Scientist: What surface does this 91-residue minibinder cover on its target, the NusB/RsmB/TIM44 domain-containing protein from unclassified Candidatus Gracilibacteria?

Target: MNKSNTNRKKTRRLLFQALFSATFTPFVEEDFLESFFSKDFEYEIDEKYLKEMIKIIFEKEEFFIEMIKKYSPKFDFEKMSILNVLPLYIAFAEIFYLKEEIPLKVSVNESIELAKIFSEISSKKIVNGVLHNIFNDYEELNKQKENYNGNKGYSIFKKS

Starting binder: SREERERELREELFRLVEEFERIFARIVESIRENGRITEEEMEQLREVRRRIREVLEELRKVNPDIADEWTEFMRNQFRAIFRLIRRAERR

In silico complex, binder last:
């Protein structure tokens, strides 16, 4: 495979932007790929990572919400800014479902970078705090990741 | 100070993005319910876009790297909503 022509960091940034749009318009992968992932970027786009991450995030959102609630109990999740939530979703998907491809510390670091850019300055400490707690509790959470079904029905993403 | 100015601009940008989210959501519902948007919704969209551009111009003066990231982000979001509007108008 020609992985030397892909740019995962750039793909992560574009994924963040596509996911943001999905919170207020129904997600149609072809439309978002055309809008955010043109042919001009095709050899810089990590398509395998992109497709895996989209699938993981939409399928495992309930687990991700529960982790955010667990490690930010002072905050009402439904009132949290999408710009804080999405870096966490991306990190969780990488940490728990792509661990063989991406070192955990890389995922934490890249998510903090996203928060530094797009989160309100005072809010980036929440993202840092949640991610460091996840790092500390990883082994236990990883054992339980497929058991979270309690928040079925709530999603940050717009339904069709 | 430059740090204080950046904080002010990013906080204002954050508030404008929240307004953009509300406008976008309202436009999606108008298209879903009525097959079109209103002139008021279009004007609100243009106004928030203008205000965001103004904040980004000021932000570029104090932190051009962050401003560039936000500019590309917002450009793509506006491209998405205008595409949605054009599709609705062709019906």
């Amino acid at each position: 495979m020609n992985k030397s022509n892909t740019n995962r960091k750039k793909t992560r940034r574009l994924l963040f932007q596509a996911l943001f749009s999905a919170t207020f318009t129904p997600f149609v992968e072809e439309d978002f790929l055309e809008s955010f992932f043109s042919k001009d970027f095709e050899y810089e786009i990590d398509e395998k990572y992109l497709k895996e991450m989209i699938k993981i995030i939409f399928e495992k959102e309930e687990f991700f919400i529960e982790m955010i609630k667990k490690y930010s109990p002072k905050f009402d999740f439904e009132k949290m800014s999408i710009l804080n939530v999405l870096p966490l979703y991306i990190a969780f998907a990488e940490i728990f479902y792509l661990k063989e491809e991406i070192p955990l510390k890389v995922s934490v670091n890249e998510s903090i970078e996203l928060a530094k850019i797009f989160s309100e300055i005072s809010s980036k400490k929440i993202v840092n705090g949640v991610l460091h707690n996840i790092f500390n509790d990883y082994e236990e959470l990883n054992k339980q990741k497929e058991n979270y079904n309690g928040n079925k029905g709530y999603s940050i993403f717009k339904k069709s | 100070s430059r740090e204080e100015r950046e904080r002010e601009l990013r906080e204002e940008l954050f508030r404008l993005v929240e307004e953009f989210e509300r406008i976008f959501a309202r436009i999606v519902e108008s298209i879903r319910e009525n097959g079109r948007i209103t002139e008021e919704e279009m004007e609100q969209l243009r106004e928030v876009r203008r205000r965001i551009r103004e904040v980004l111009e000021e932000l570029r003066k104090v932190n051009p790297d962050i401003a560039d990231e936000w500019t590309e982000f917002m450009r793509n979001q506006f491209r998405a909503i205008f595409r949605l509007i054009r599709r609705a108008e062709r019906r």

Colleague: The binder's first and third helices cover a hydrophobic patch that includes target F16, F20, F24, F36, I117 and F118, along with nearby polar residues and the loop from S119 to I121. All structures and binding effects here are computed rather than measured, and may be mistaken.

Scientist: Does E69W raise, lower or preserve binding?

Colleague: It is predicted to lower it greatly. Binder E69, in the third helix, forms a salt bridge with target R13. Tryptophan rests against target R13 and I117 but cannot pair with the charge, and some first-helix contacts also disappear. The lost bridge and added bulk may both contribute. The starting design remains the current lead.

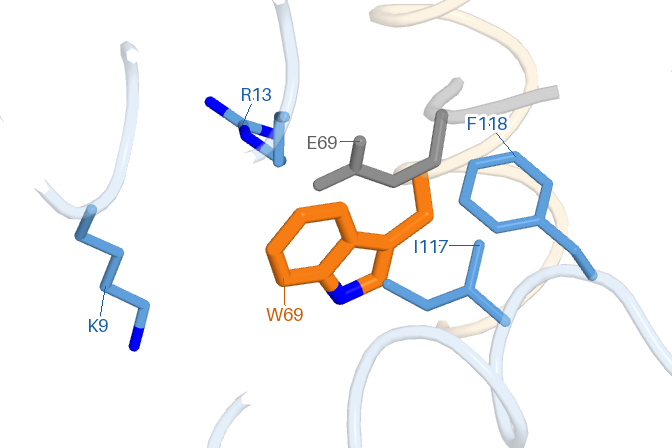
E69W is shown near target R13 and I117, with the old side chain gray, the new one orange and target residues blue. The close-ups each come from a single predicted structure, whose polar contacts are dashed; the description keeps to bonds found in a majority of the models.

Scientist: With R10L, is binding tightened or loosened?

Colleague: Loosened, by the look of the prediction. From the first helix, binder R10 hydrogen-bonds to the backbone of target K116, I117 and S119 and lies against I121. Leucine's side chain cannot donate hydrogen bonds and finds no lasting contact. Arginine probably anchors the end of this target helix, and it stays.

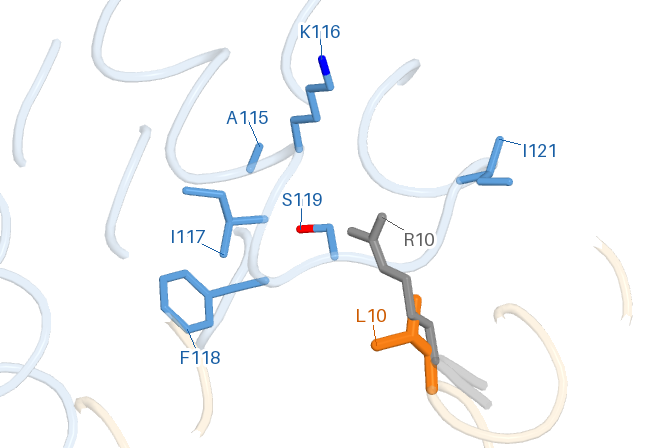
R10L is shown near target K116, I117, S119 and I121.

Scientist: Rank F73V against the current lead: which binds more strongly?

Colleague: The current lead is expected to, so F73 stays. This third-helix ring touches target F16, Q17, F20 and F118. Valine reaches only Q17 and F118, which suggests that a small hydrophobic side chain leaves this aromatic patch underfilled.

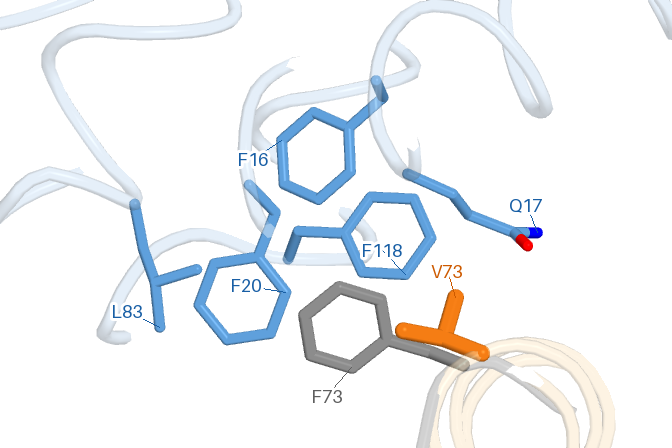
F73V is shown with target F16, Q17, F20 and F118.

Scientist: Does N76L make this a better binder?

Colleague: No, it is predicted to be no different, and N76 stays. In the third helix, leucine gives up a hydrogen bond to target Q17 but sits against Q17, F36 and F41. Binder Q77 also gains hydrogen bonds to target Q17 and S21, so gains may offset losses.

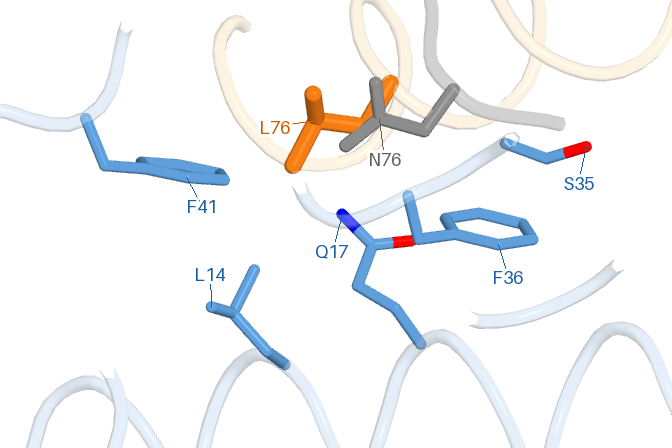
N76L is shown with target Q17, F36 and F41.

Scientist: Comment on whether F14H favours or disfavours binding.

Colleague: It favours binding in the model. Binder F14, in the first helix, lies against target S81, L83 and E120. Histidine instead touches S119 and E120 and hydrogen-bonds to the backbone of F118 and E120. A polar ring plausibly suits that exposed backbone in this design. The variant becomes the current lead.

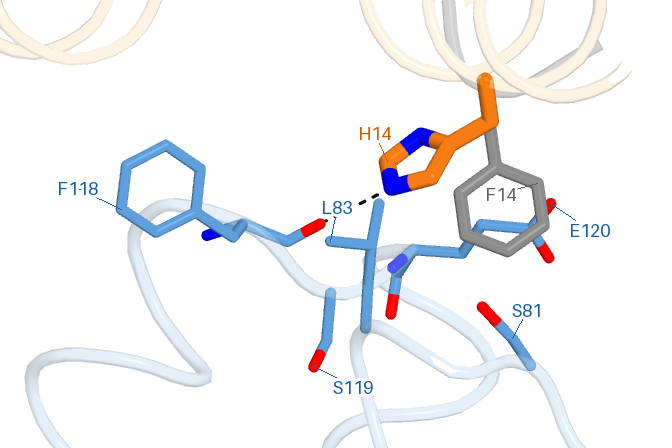
F14H is shown with target L83, F118, S119 and E120.

Scientist: Does the R7K variant bind more tightly or more loosely than the current lead?

Colleague: Neither; it is predicted to bind about as well. Both long side chains reach from the first helix to target I121, so either seems adequate. R7 is retained.

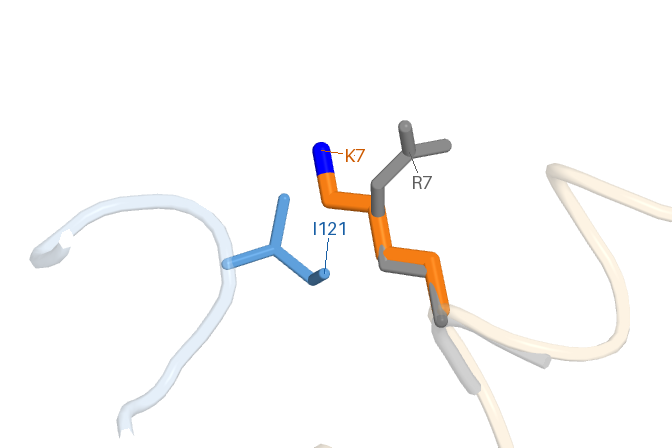
R7K is shown beside target I121.

Scientist: Indicate whether A80F raises, lowers or preserves binding.

Colleague: It raises predicted binding. Binder A80, in the third helix, touches only target F36, whereas phenylalanine also reaches S21, T25, D31 and S35, probably filling unused space. Elsewhere, binder E72 gains a salt bridge with target K10, and binder H14 loses its hydrogen bond to target E120. The current lead now carries F14H/A80F.

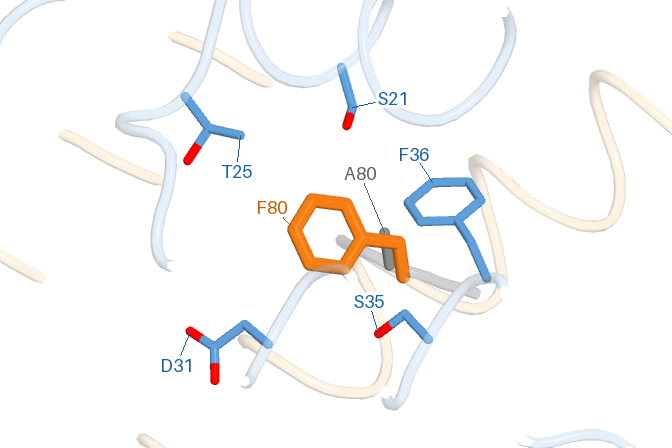
A80F is shown with target S21, T25, D31, S35 and F36.

Scientist: Is binding tightened or loosened with I66Y?

Colleague: Seemingly neither, as modelled, so I66 stays. Either side chain meets target I117 from the third helix, and the larger ring finds no new partner. Binder R10 and H14 lose hydrogen bonds to target I117 and F118, respectively; the contacts don't explain why that costs so little.

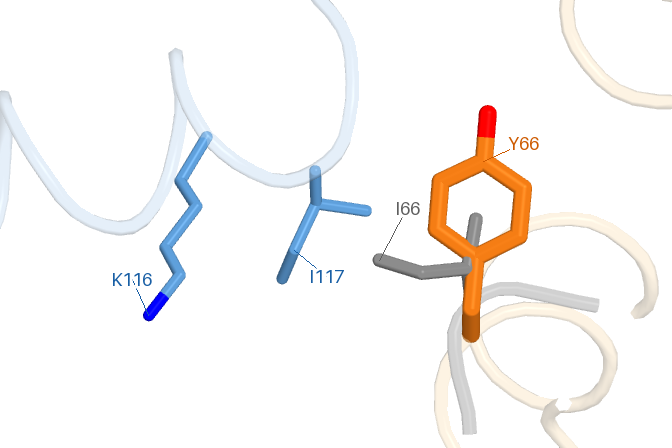
I66Y is shown beside target K116 and I117.

Scientist: Which binds more strongly, W70V or the current lead?

Colleague: The current lead, according to the prediction. Binder W70, in the third helix, nestles against target L83 and F118 and hydrogen-bonds to the backbone of I117. Valine keeps only the F118 contact. New contacts with target K39 elsewhere apparently cannot replace the indole's breadth and its ring NH. W70 stays.

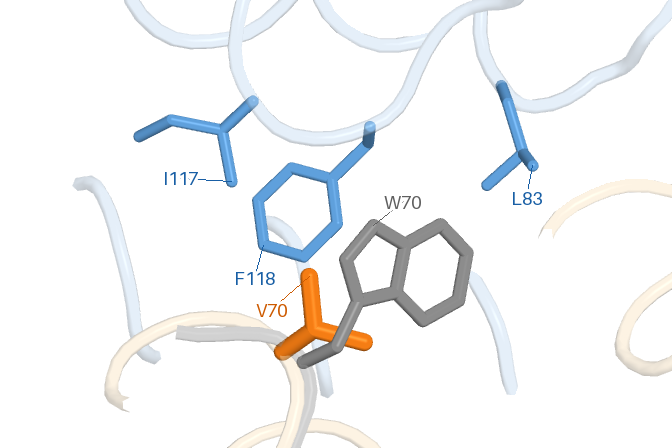
W70V is shown with target L83, I117 and F118.

Scientist: Does H14F, restoring the original residue, make a better binder?

Colleague: No, its computed binding is about the same, and H14 stays. Phenylalanine regains target L83 but gives up the hydrogen bond to target F118. Histidine's earlier advantage therefore seems to depend on context, perhaps because its bond to target E120 is already absent once binder F80 is present.

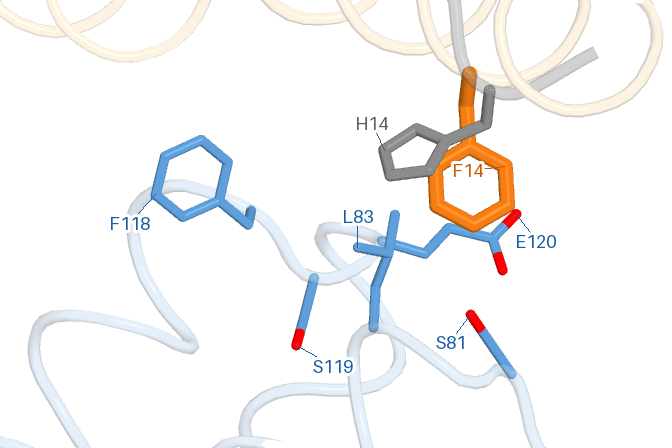
H14F is shown with target L83, F118 and E120.

Scientist: Does D68E favour or disfavour binding?

Colleague: It does neither in the prediction. This third-helix position has no stable target contact with either residue, and the charge is unchanged. D68 is kept.

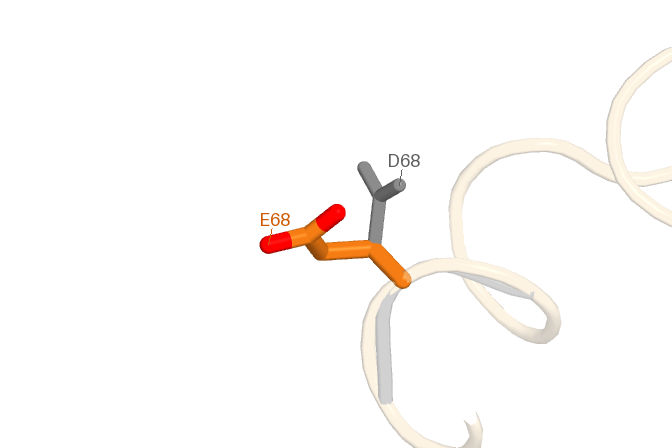
D68E is shown with no target residue close enough to draw.

Scientist: Tell me whether R91Q binds more tightly or more loosely than the current lead.

Colleague: It is expected to bind about as well. This is the binder's last residue, in a loop, and neither side chain holds on to the target. The substitution is not carried forward.

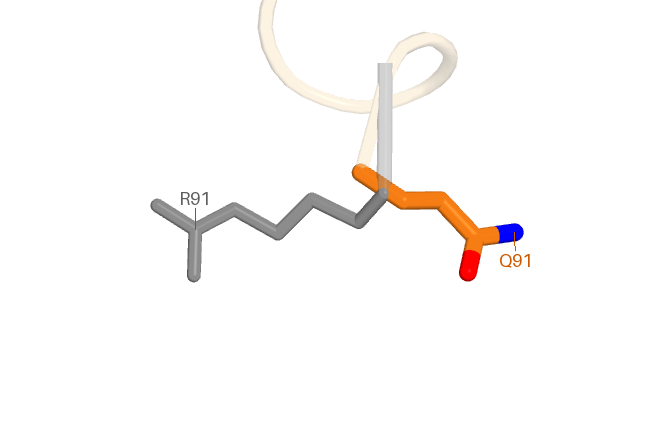
R91Q is shown with no target residue near enough to appear.

Scientist: Does E72G raise, lower or preserve binding?

Colleague: It preserves modelled binding. Glycine removes this third-helix salt bridge to target K10 and only grazes target Q17. The bridge therefore seems dispensable, though the current lead keeps E72.

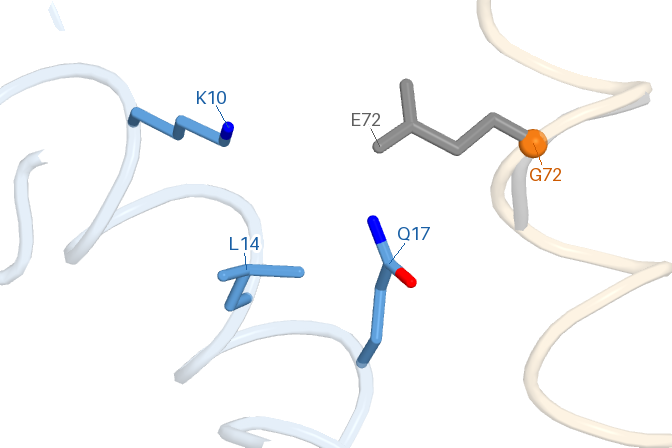
E72G is shown with target K10, L14 and Q17.

Scientist: With Q77N, is binding tightened or loosened?

Colleague: Loosened, the prediction suggests, so Q77 stays. From the third helix, glutamine hydrogen-bonds to the backbone of target Q17 and touches F20 and F36. The shorter asparagine bonds to the Q17 side chain instead and no longer reaches F36, so length probably matters. The salt bridge from binder E72 also goes, but E72G argues against that as the cause.

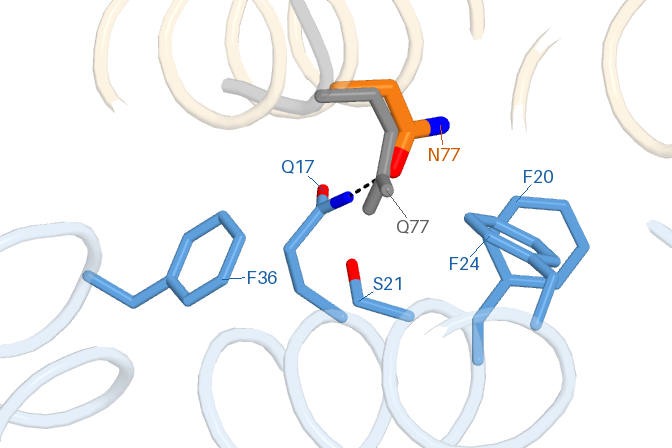
Q77N is shown with target Q17, F20 and F36.

Scientist: Rank R83K against the current lead: which is stronger?

Colleague: Neither; their predicted binding looks equivalent. Binder R83, in the third helix, forms a salt bridge with target E34 and a hydrogen bond with S35. Lysine keeps the bridge alone, which appears sufficient. R83 is retained.

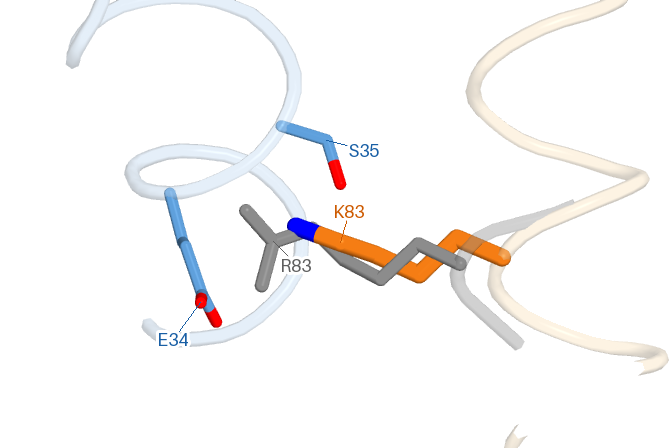
R83K is shown beside target E34 and S35.

Scientist: Which design is best overall?

Colleague: The F14H/A80F variant, which is predicted to bind far better than the starting design and has a confidently modelled interface.

Final binder: SREERERELREELHRLVEEFERIFARIVESIRENGRITEEEMEQLREVRRRIREVLEELRKVNPDIADEWTEFMRNQFRFIFRLIRRAERR

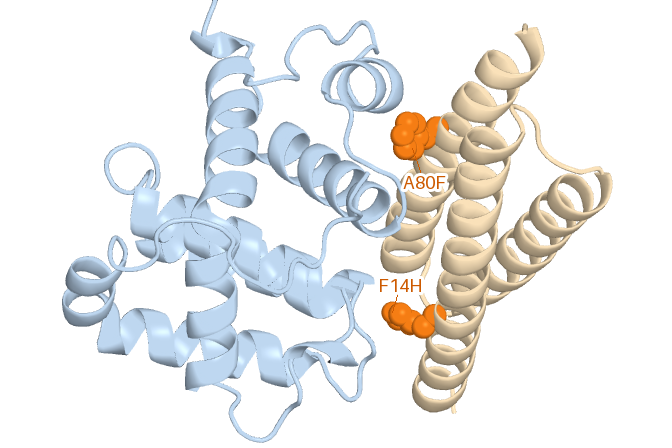
The final complex is shown with the target pale blue, the binder pale orange and the F14H/A80F side chains as orange spheres.

Scientist: What does this target want from a binder?

Colleague: The predictions favour large aromatic side chains along the binder's third helix: W70 against target L83 and F118, F73 against target F16, F20 and F118, and F80 spanning the surface from target S21 to F36.

Around them, they favour polar groups with enough reach: binder R10 for the backbone of target K116, I117 and S119, binder Q77 for the backbone of target Q17, and an acidic side chain at binder position 69 for target R13. Histidine at binder position 14 helps before F80 is added, but phenylalanine does about as well afterwards.

They argue against shrinking binder W70 or F73 to valine, shortening Q77, replacing R10 with leucine and especially replacing E69 with tryptophan. The substitutions tried at binder positions 7, 66, 68, 72, 76, 83 and 91 leave predicted binding about the same.